# Fitting an antibody Fv to a helical site on a DUF3227 protein

A helical surface that mixes aromatic side chains with polar and charged groups poses a chemical problem. A binder has to cover the rings while offering partners to the polar atoms it takes away from water. Here the surface belonged to a DUF3227 domain-containing protein from a Candidatus Bathyarchaeota archaeon, and the binder was an antibody Fv.

Target sequence: MTETEELFNNILIEAIDEGLLILSESGREVVYFHLHNFYGLKKEDIPKNLVTFLNCIRKIFGSGAFVIEKSIIRTLYKKIGLEFSEKEEYDFIKCLDALKEHFRKGL

Starting design: VH: DVQLVESGGGLVQPGGSRKLSCAASGFTFSSYPMHWVRQAPEMGLEWVAYITDGGDVTYYGDTVKGRFTISRDNPKNTLFLQMTSLRSEDTAMYYCARFDYNFLDYIYGMDYWGQGTSVTVSS VL: NIMLTQSPSSLAVSAGERVTMSCKSTQSLDFSPLGKPFLAWYQQKPGQSPKLLIYWASTRYSGVPDRFTGSGSGTDFTLTINSVQPEDLAVYYCHQIRPPFTFGGGTKLEIK

Folding the sequences together gives this model.
Amino acid sequence: MTETEELFNNILIEAIDEGLLILSESGREVVYFHLHNFYGLKKEDIPKNLVTFLNCIRKIFGSGAFVIEKSIIRTLYKKIGLEFSEKEEYDFIKCLDALKEHFRKGL
Amino acid sequence: DVQLVESGGGLVQPGGSRKLSCAASGFTFSSYPMHWVRQAPEMGLEWVAYITDGGDVTYYGDTVKGRFTISRDNPKNTLFLQMTSLRSEDTAMYYCARFDYNFLDYIYGMDYWGQGTSVTVSS
Amino acid sequence: NIMLTQSPSSLAVSAGERVTMSCKSTQSLDFSPLGKPFLAWYQQKPGQSPKLLIYWASTRYSGVPDRFTGSGSGTDFTLTINSVQPEDLAVYYCHQIRPPFTFGGGTKLEIK
Repeated sequence: MTETEELFNNILIEAIDEGLLILSESGREVVYFHLHNFYGLKKEDIPKNLVTFLNCIRKIFGSGAFVIEKSIIRTLYKKIGLEFSEKEEYDFIKCLDALKEHFRKGL
Repeated sequence: DVQLVESGGGLVQPGGSRKLSCAASGFTFSSYPMHWVRQAPEMGLEWVAYITDGGDVTYYGDTVKGRFTISRDNPKNTLFLQMTSLRSEDTAMYYCARFDYNFLDYIYGMDYWGQGTSVTVSS
Repeated sequence: NIMLTQSPSSLAVSAGERVTMSCKSTQSLDFSPLGKPFLAWYQQKPGQSPKLLIYWASTRYSGVPDRFTGSGSGTDFTLTINSVQPEDLAVYYCHQIRPPFTFGGGTKLEIK
């Protein structure tokens, strides 16, 4: 893992941590519990296992998961200095891949 | 109506193999984690295996780890248990069970069970 | 691994009596963020598959009569049937939801 990739992953973990706060602190901890207990996924490993993360939150929240996904994307845009549009439809995986590439180029 | 129907049981010799199936209907199968649970004659329940809704993570009981493989075919609404190196102590009724942890309803349990399929490993 | 011990292993009571049975865990089942224990109870009537009875130690699953009451926290849990009915003849199992998803050994309830 390159130093740039490690930095992006740390920023992504921060964005997930903060983006999940729309659920409250207790709600965030419930998500981390489900990830670990039912999916075997530790918080630090989420950036390498985004599909598993996405599957978990979609199982928990159903259609409501899109609100959480958007909250994470919004937080990540802010952290890397990009303008976020509330009106756009975001594909979580594609969006994060694009942001990772943007981050790599900008450093 | 939620229905789970196990099949594939029967008589098998020690050291043999058997693949159980669980056919699901009446719900969106791909949205639910699943368990296999067994019950030896006149005994209690023993958890056997777990699989996530997408099939990407599996857990096994210590007594079956390395010999049993849980899998699912979500397009066909079917759960499987591949059993190998069977022993007399594997003789049991095998149930498949749907697991629910819907955060909105806060249900954490096996809310629907099949009727079971019997496996007999005769020595 | 988390182990669950149920007691008594069996009991017999008359219809209308109160029944209490115990489930003890080798580790706390509390989930501190929600202040609730991850413990479930199942009922298995003769010749039938198990049915979910209670989750979160004390929350009745849909359709479960209010005579069934779950309680407890930490490592000690209780299932109480306030006024036992003939149809309550069953084995009752406790269950916890952390890997390896352990069941207790069961308590067999008979009606005199």

All structures and binding outcomes were computational estimates, and none was measured. Heavy- and light-chain residues carry the prefixes H: and L:, numbered sequentially along each chain. Target residues have no prefix, so H34 is a target histidine. Each round mutated the working design, the best-ranked so far, and was compared with it.

## Round 1: H:Y50L

With H:Y50L in CDR-H2, the design ranked far worse and was discarded. The tyrosine had lain against F38 and hydrogen-bonded to its backbone. Leucine offers neither a ring nor a hydroxyl, which may explain why the mutant could not be placed reliably on the target.

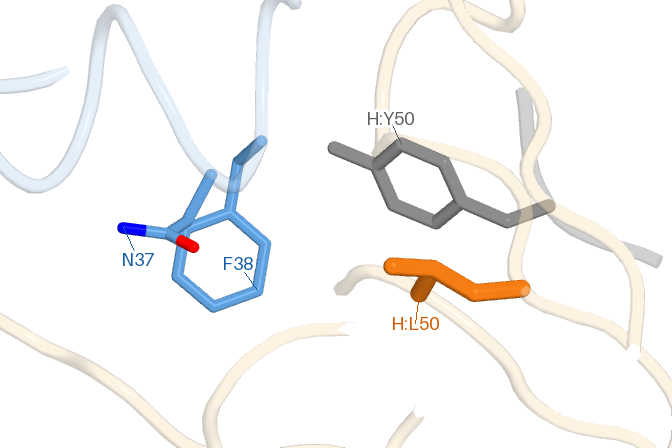
H:Y50L near N37 and F38, with the old side chain in gray, the new one in orange and target residues in blue. Each close-up shows one of several predicted models, with close polar atoms joined by dashes; the text goes by what most predictions agree on, which may be fewer bonds.

## Round 2: H:Y32E and H:Y101F

Combining H:Y32E in CDR-H1 with H:Y101F in CDR-H3 increased predicted affinity. H:Y32 had only grazed K59, whereas glutamate formed a salt bridge with it. H:F101 traded the tyrosine's hydrogen bond to Y39 for packing against that residue, and still touched H34, F38 and K59. Either charge pairing or the less polar ring could have helped. Both mutations entered the working design.

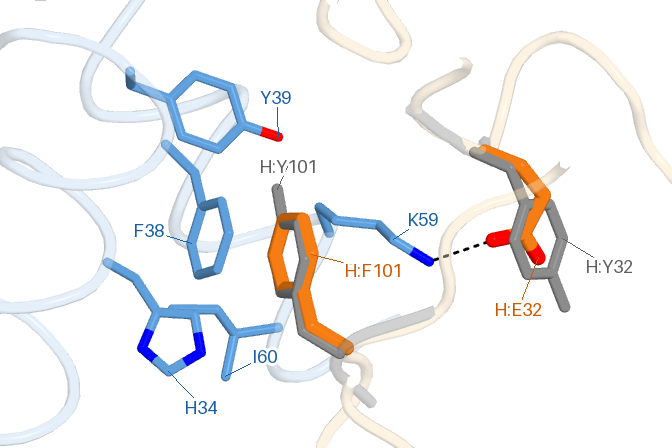
H:Y101F and H:Y32E with H34, F38, Y39, K59 and I60.

## Round 3: H:Y59F, H:N102S, L:P99R and L:F101W

The design carrying H:Y59F, H:N102S, L:P99R and L:F101W ranked far better, and all four were kept. In CDR-L3, arginine replaced a proline that scarcely reached N37 and hydrogen-bonded to the backbone of H36 and N37, while L:W101 maintained contact with F38. In CDR-H2, H:F59 rested against G40, giving up the tyrosine's contact with F38 and its bonds to the backbone of H36, N37 and G40. H:S102 in CDR-H3 remained peripheral.

Elsewhere, H:D100 regained a salt bridge to K59 present at the start, and L:I97 left F33. Arginine plausibly suited the carbonyls at the helix end, but no mutation was tested separately.

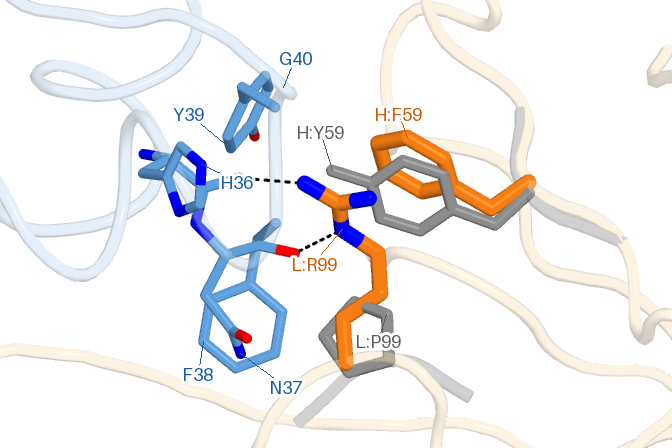
H:Y59F and L:P99R beside H36, N37, F38, Y39 and G40.

## Round 4: H:D56Y and H:F101V

Predicted affinity decreased with H:D56Y and H:F101V, so neither was retained. The CDR-H2 aspartate had hydrogen-bonded to T52 and N55, but tyrosine found no lasting contact. Valine still touched H34, F38 and K59 but no longer reached Y39 or I60. The H:D53 bond to Y39 and the contacts of H:P33 and H:D100 with K59 also disappeared, suggesting wider loosening.

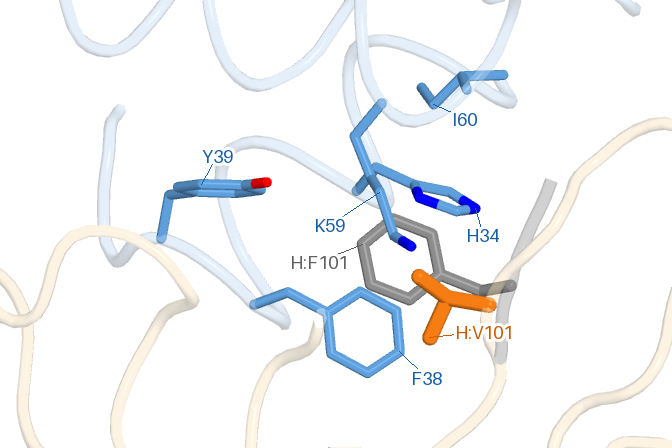
H:F101V among H34, F38, Y39, K59 and I60.

## Round 5: H:Y108S

H:Y108S in CDR-H3 left the ranking essentially unchanged and was not adopted. Serine lost the tyrosine's hydrogen bond to H34 and its packing against H34 and F38. However, nearby H:Y106 took over both interactions with H34, which probably cushioned the loss.

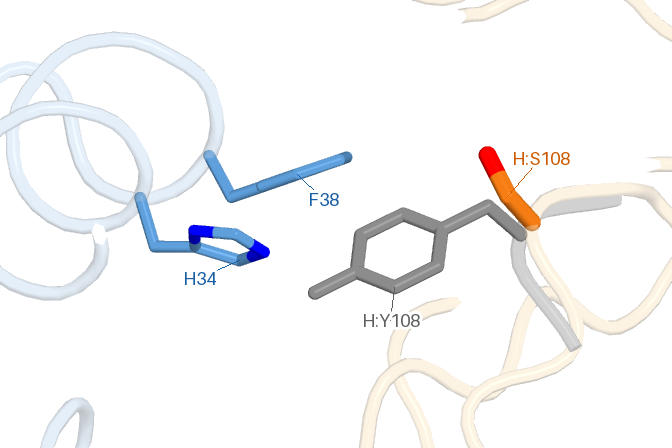
H:Y108S next to H34 and F38.

## Round 6: H:V57D and L:R99T

The pair H:V57D and L:R99T ranked far worse and was dropped. No dependable complex emerged, so any explanation rests on the old contacts. Aspartate put a charge where the CDR-H2 valine had met the Y39 ring, and threonine was probably too short to reproduce arginine's side-chain bonds to H36 and N37.

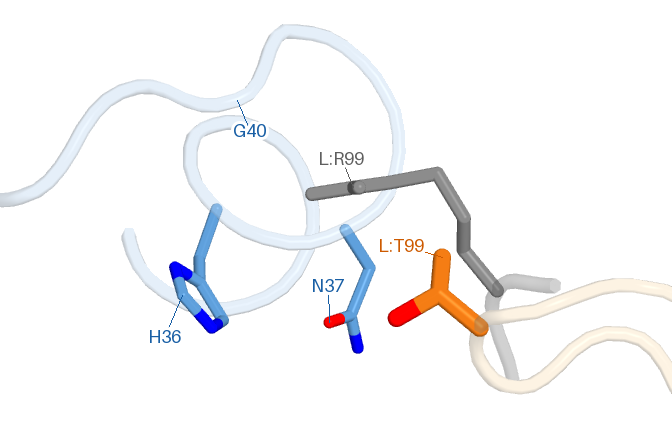
L:R99T near H36, N37 and G40.

## Round 7: H:D53F, H:F59Y, H:F101E and L:R98T

Together, H:D53F, H:F59Y, H:F101E and L:R98T sharply decreased predicted affinity and were rejected. The binding geometry became uncertain. Previously, H:D53 in CDR-H2 had hydrogen-bonded to Y39, H:F59 had covered G40, and L:R98 in CDR-L3 had leaned on F33. Placing glutamate among the largely nonpolar neighbors of H:F101 was a plausible penalty, as was removing the H:D53 carboxylate.

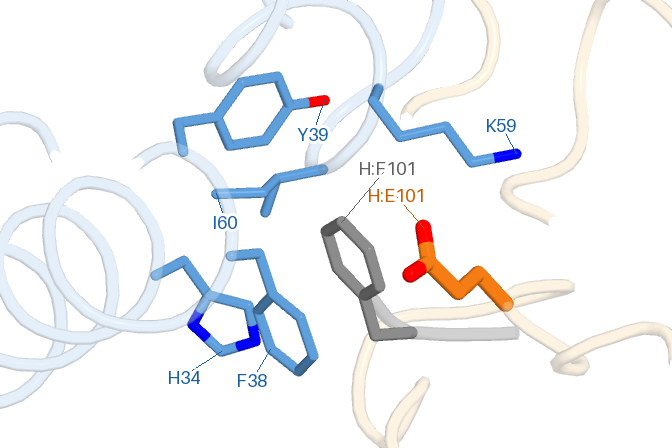
H:F101E with H34, F38, Y39, K59 and I60.

## Round 8: H:Y50M and H:D100Q

The mutant with H:Y50M and H:D100Q ranked worse, leaving the working design in place. Methionine preserved packing against F38 but lost the backbone hydrogen bond. In CDR-H3, glutamine reduced the K59 salt bridge to a neutral hydrogen bond, while H:F103 shifted from F61 to H34 and H:L104 met F61. Alongside round 1, this suggested a role for the H:Y50 hydroxyl, although the lost charge may also have mattered.

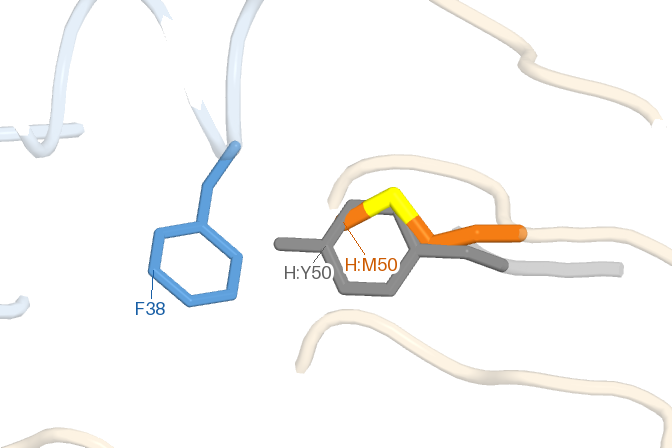
H:Y50M beside F38.

## Round 9: H:V57Q, H:F59Y, L:L34V and L:F38Y

Predicted affinity decreased steeply with H:V57Q, H:F59Y, L:L34V and L:F38Y, and the set was abandoned. Glutamine still lay against Y39, and H:Y59 hydrogen-bonded to the backbone of Y39 and G40. In CDR-L1, however, the shorter L:V34 hardly reached V30, and L:Y38 lost contact with F33. H:P33 also left K59, and L:I97 left F38. The new bonds apparently could not offset the lost packing.

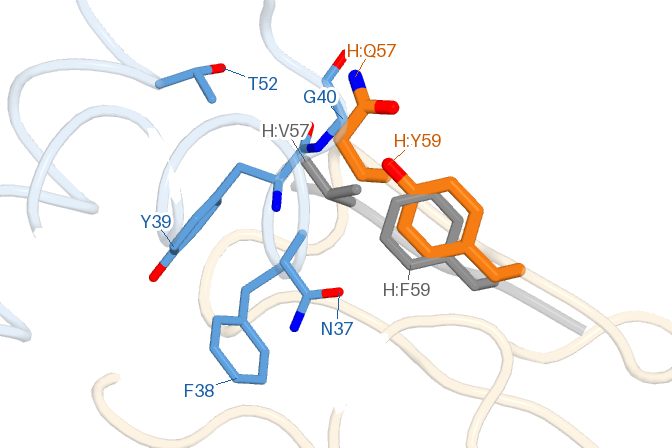
H:F59Y and H:V57Q with N37, F38, Y39, G40 and T52.

## Round 10: H:D100E, H:S102T, L:F38T and L:R99L

Introducing H:D100E, H:S102T, L:F38T and L:R99L gave a design that ranked far worse and was set aside. The heavy-chain mutations preserved the K59 salt bridge and a glancing contact with I60. By contrast, L:T38 lost F33, L:L99 kept only its main-chain bond to N37, and L:I97 slipped off F38. The light-chain losses were therefore the likelier cause.

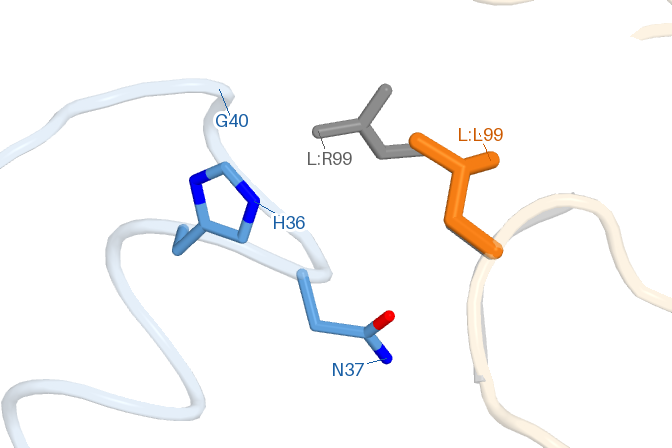
L:R99L near H36, N37 and G40.

## Round 11: L:L34W

The CDR-L1 mutation L:L34W made little difference to predicted affinity, and leucine stayed. Tryptophan covered V30 as leucine had, and L:P33 gained a contact with the same residue. The position seemed to have room for a larger hydrophobic group without rewarding it.

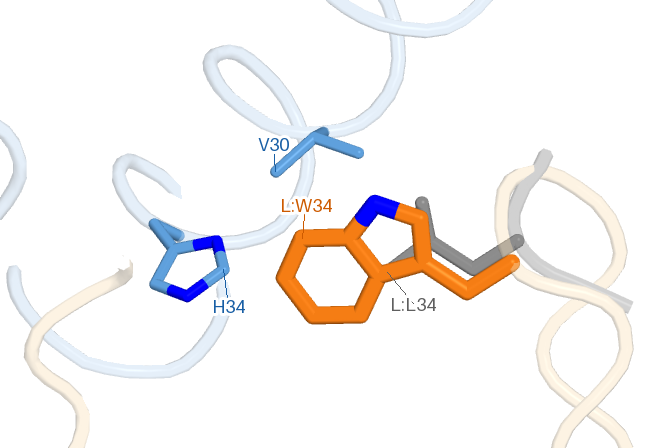
L:L34W with V30 and H34.

## Round 12: H:V57P, H:F101R, H:S102R and L:I97T

With H:V57P, H:F101R, H:S102R and L:I97T, the design ranked far worse and went no further. Its position on the target could not be modelled with confidence. The mutations replaced side chains that had met Y39, F38 and their neighbors, and put adjacent arginines near K59. Charge repulsion, poorer packing or a proline-distorted CDR-H2 could each have contributed.

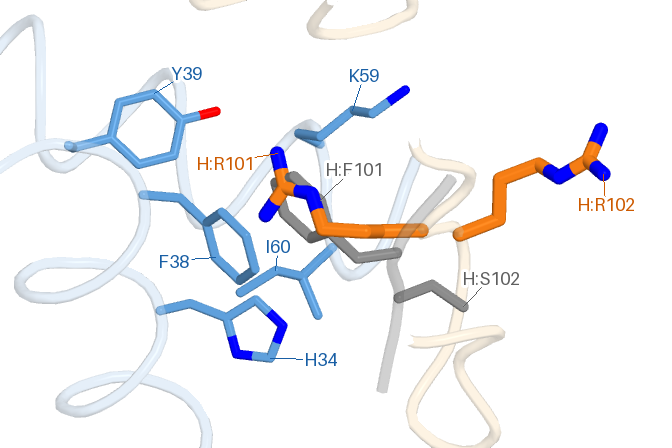
H:F101R and H:S102R among H34, F38, Y39, K59 and I60.

## Round 13: H:S31D, H:T52S, L:F31Y and L:P33A

A large decrease in predicted affinity followed H:S31D, H:T52S, L:F31Y and L:P33A, and none was carried forward. H:D31 in CDR-H1 bonded to K59 through its main chain, and H:S52 in CDR-H2 still touched Y39. In CDR-L1, L:Y31 kept F33 but exchanged V30 packing for a hydrogen bond to the E29 backbone. L:A33 kept S26 but lost E29, and L:I97 again left F38. Thinner packing along this helix may have outweighed the added bonds.

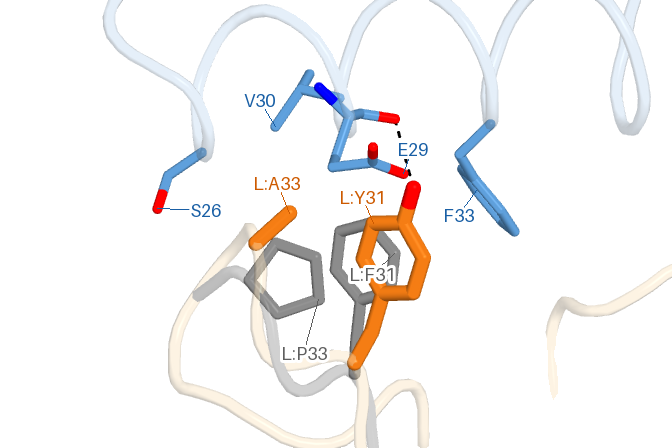
L:F31Y and L:P33A alongside S26, E29, V30 and F33.

## Round 14: H:D53E

H:D53E in CDR-H2 ranked better and became the working design. Glutamate retained aspartate's hydrogen bond to Y39 and its contact with K59, and also packed against Y39. The extra methylene probably added surface contact while keeping the carboxylate within bonding distance.

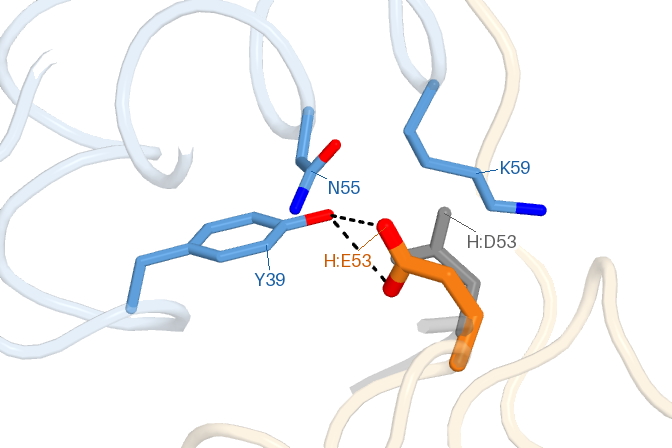
H:D53E with Y39, N55 and K59.

## The resulting design

The best design came from round 14. It carried H:Y32E, H:D53E, H:Y59F, H:Y101F, H:N102S, L:P99R and L:F101W, had a confidently modelled interface and ranked far better than the start.

Final design: VH: DVQLVESGGGLVQPGGSRKLSCAASGFTFSSEPMHWVRQAPEMGLEWVAYITEGGDVTFYGDTVKGRFTISRDNPKNTLFLQMTSLRSEDTAMYYCARFDFSFLDYIYGMDYWGQGTSVTVSS VL: NIMLTQSPSSLAVSAGERVTMSCKSTQSLDFSPLGKPFLAWYQQKPGQSPKLLIYWASTRYSGVPDRFTGSGSGTDFTLTINSVQPEDLAVYYCHQIRRPWTFGGGTKLEIK

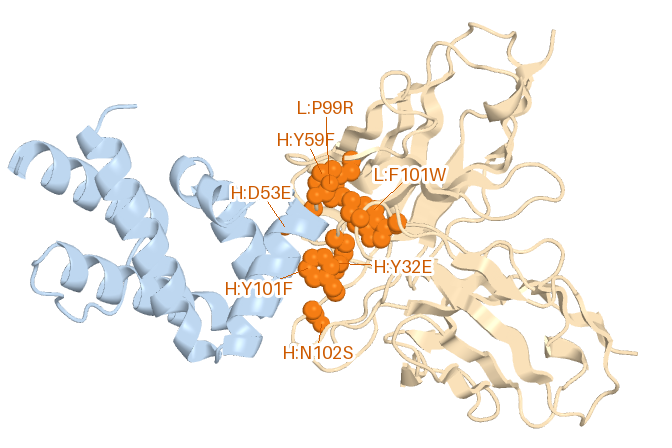
The whole final complex, with the target in pale blue, the binder in pale orange and side chains that differ from the start as orange spheres.

## What the target asked of a binder

The predictions favored aromatic cover around F38, supplied by H:Y50, H:F99, H:F101 and L:W101, with H:Y50 also bonding to the backbone. At Y39 they favored packing from H:T52, H:V57 and H:F59, plus glutamate at H:53. K59 was paired with acidic H:E32, and the backbone of H36 and N37 with a long hydrogen-bond donor, L:R99. Hydrophobic contacts completed the site: L:F31, L:L34 and L:F38 over V30 and F33, and H:F103 over I60 and F61. H:Y108S and L:L34W were tolerated without benefit.

The predictions argued against an aliphatic residue at H:50, a small or charged one at H:101, polar residues or proline at H:57, shorter side chains at L:99, and trading CDR-L1 packing for hydroxyl groups. Most of these preferences were inferred from combined mutations. The clearest single-position evidence favored tyrosine over leucine at H:50 and glutamate over aspartate at H:53.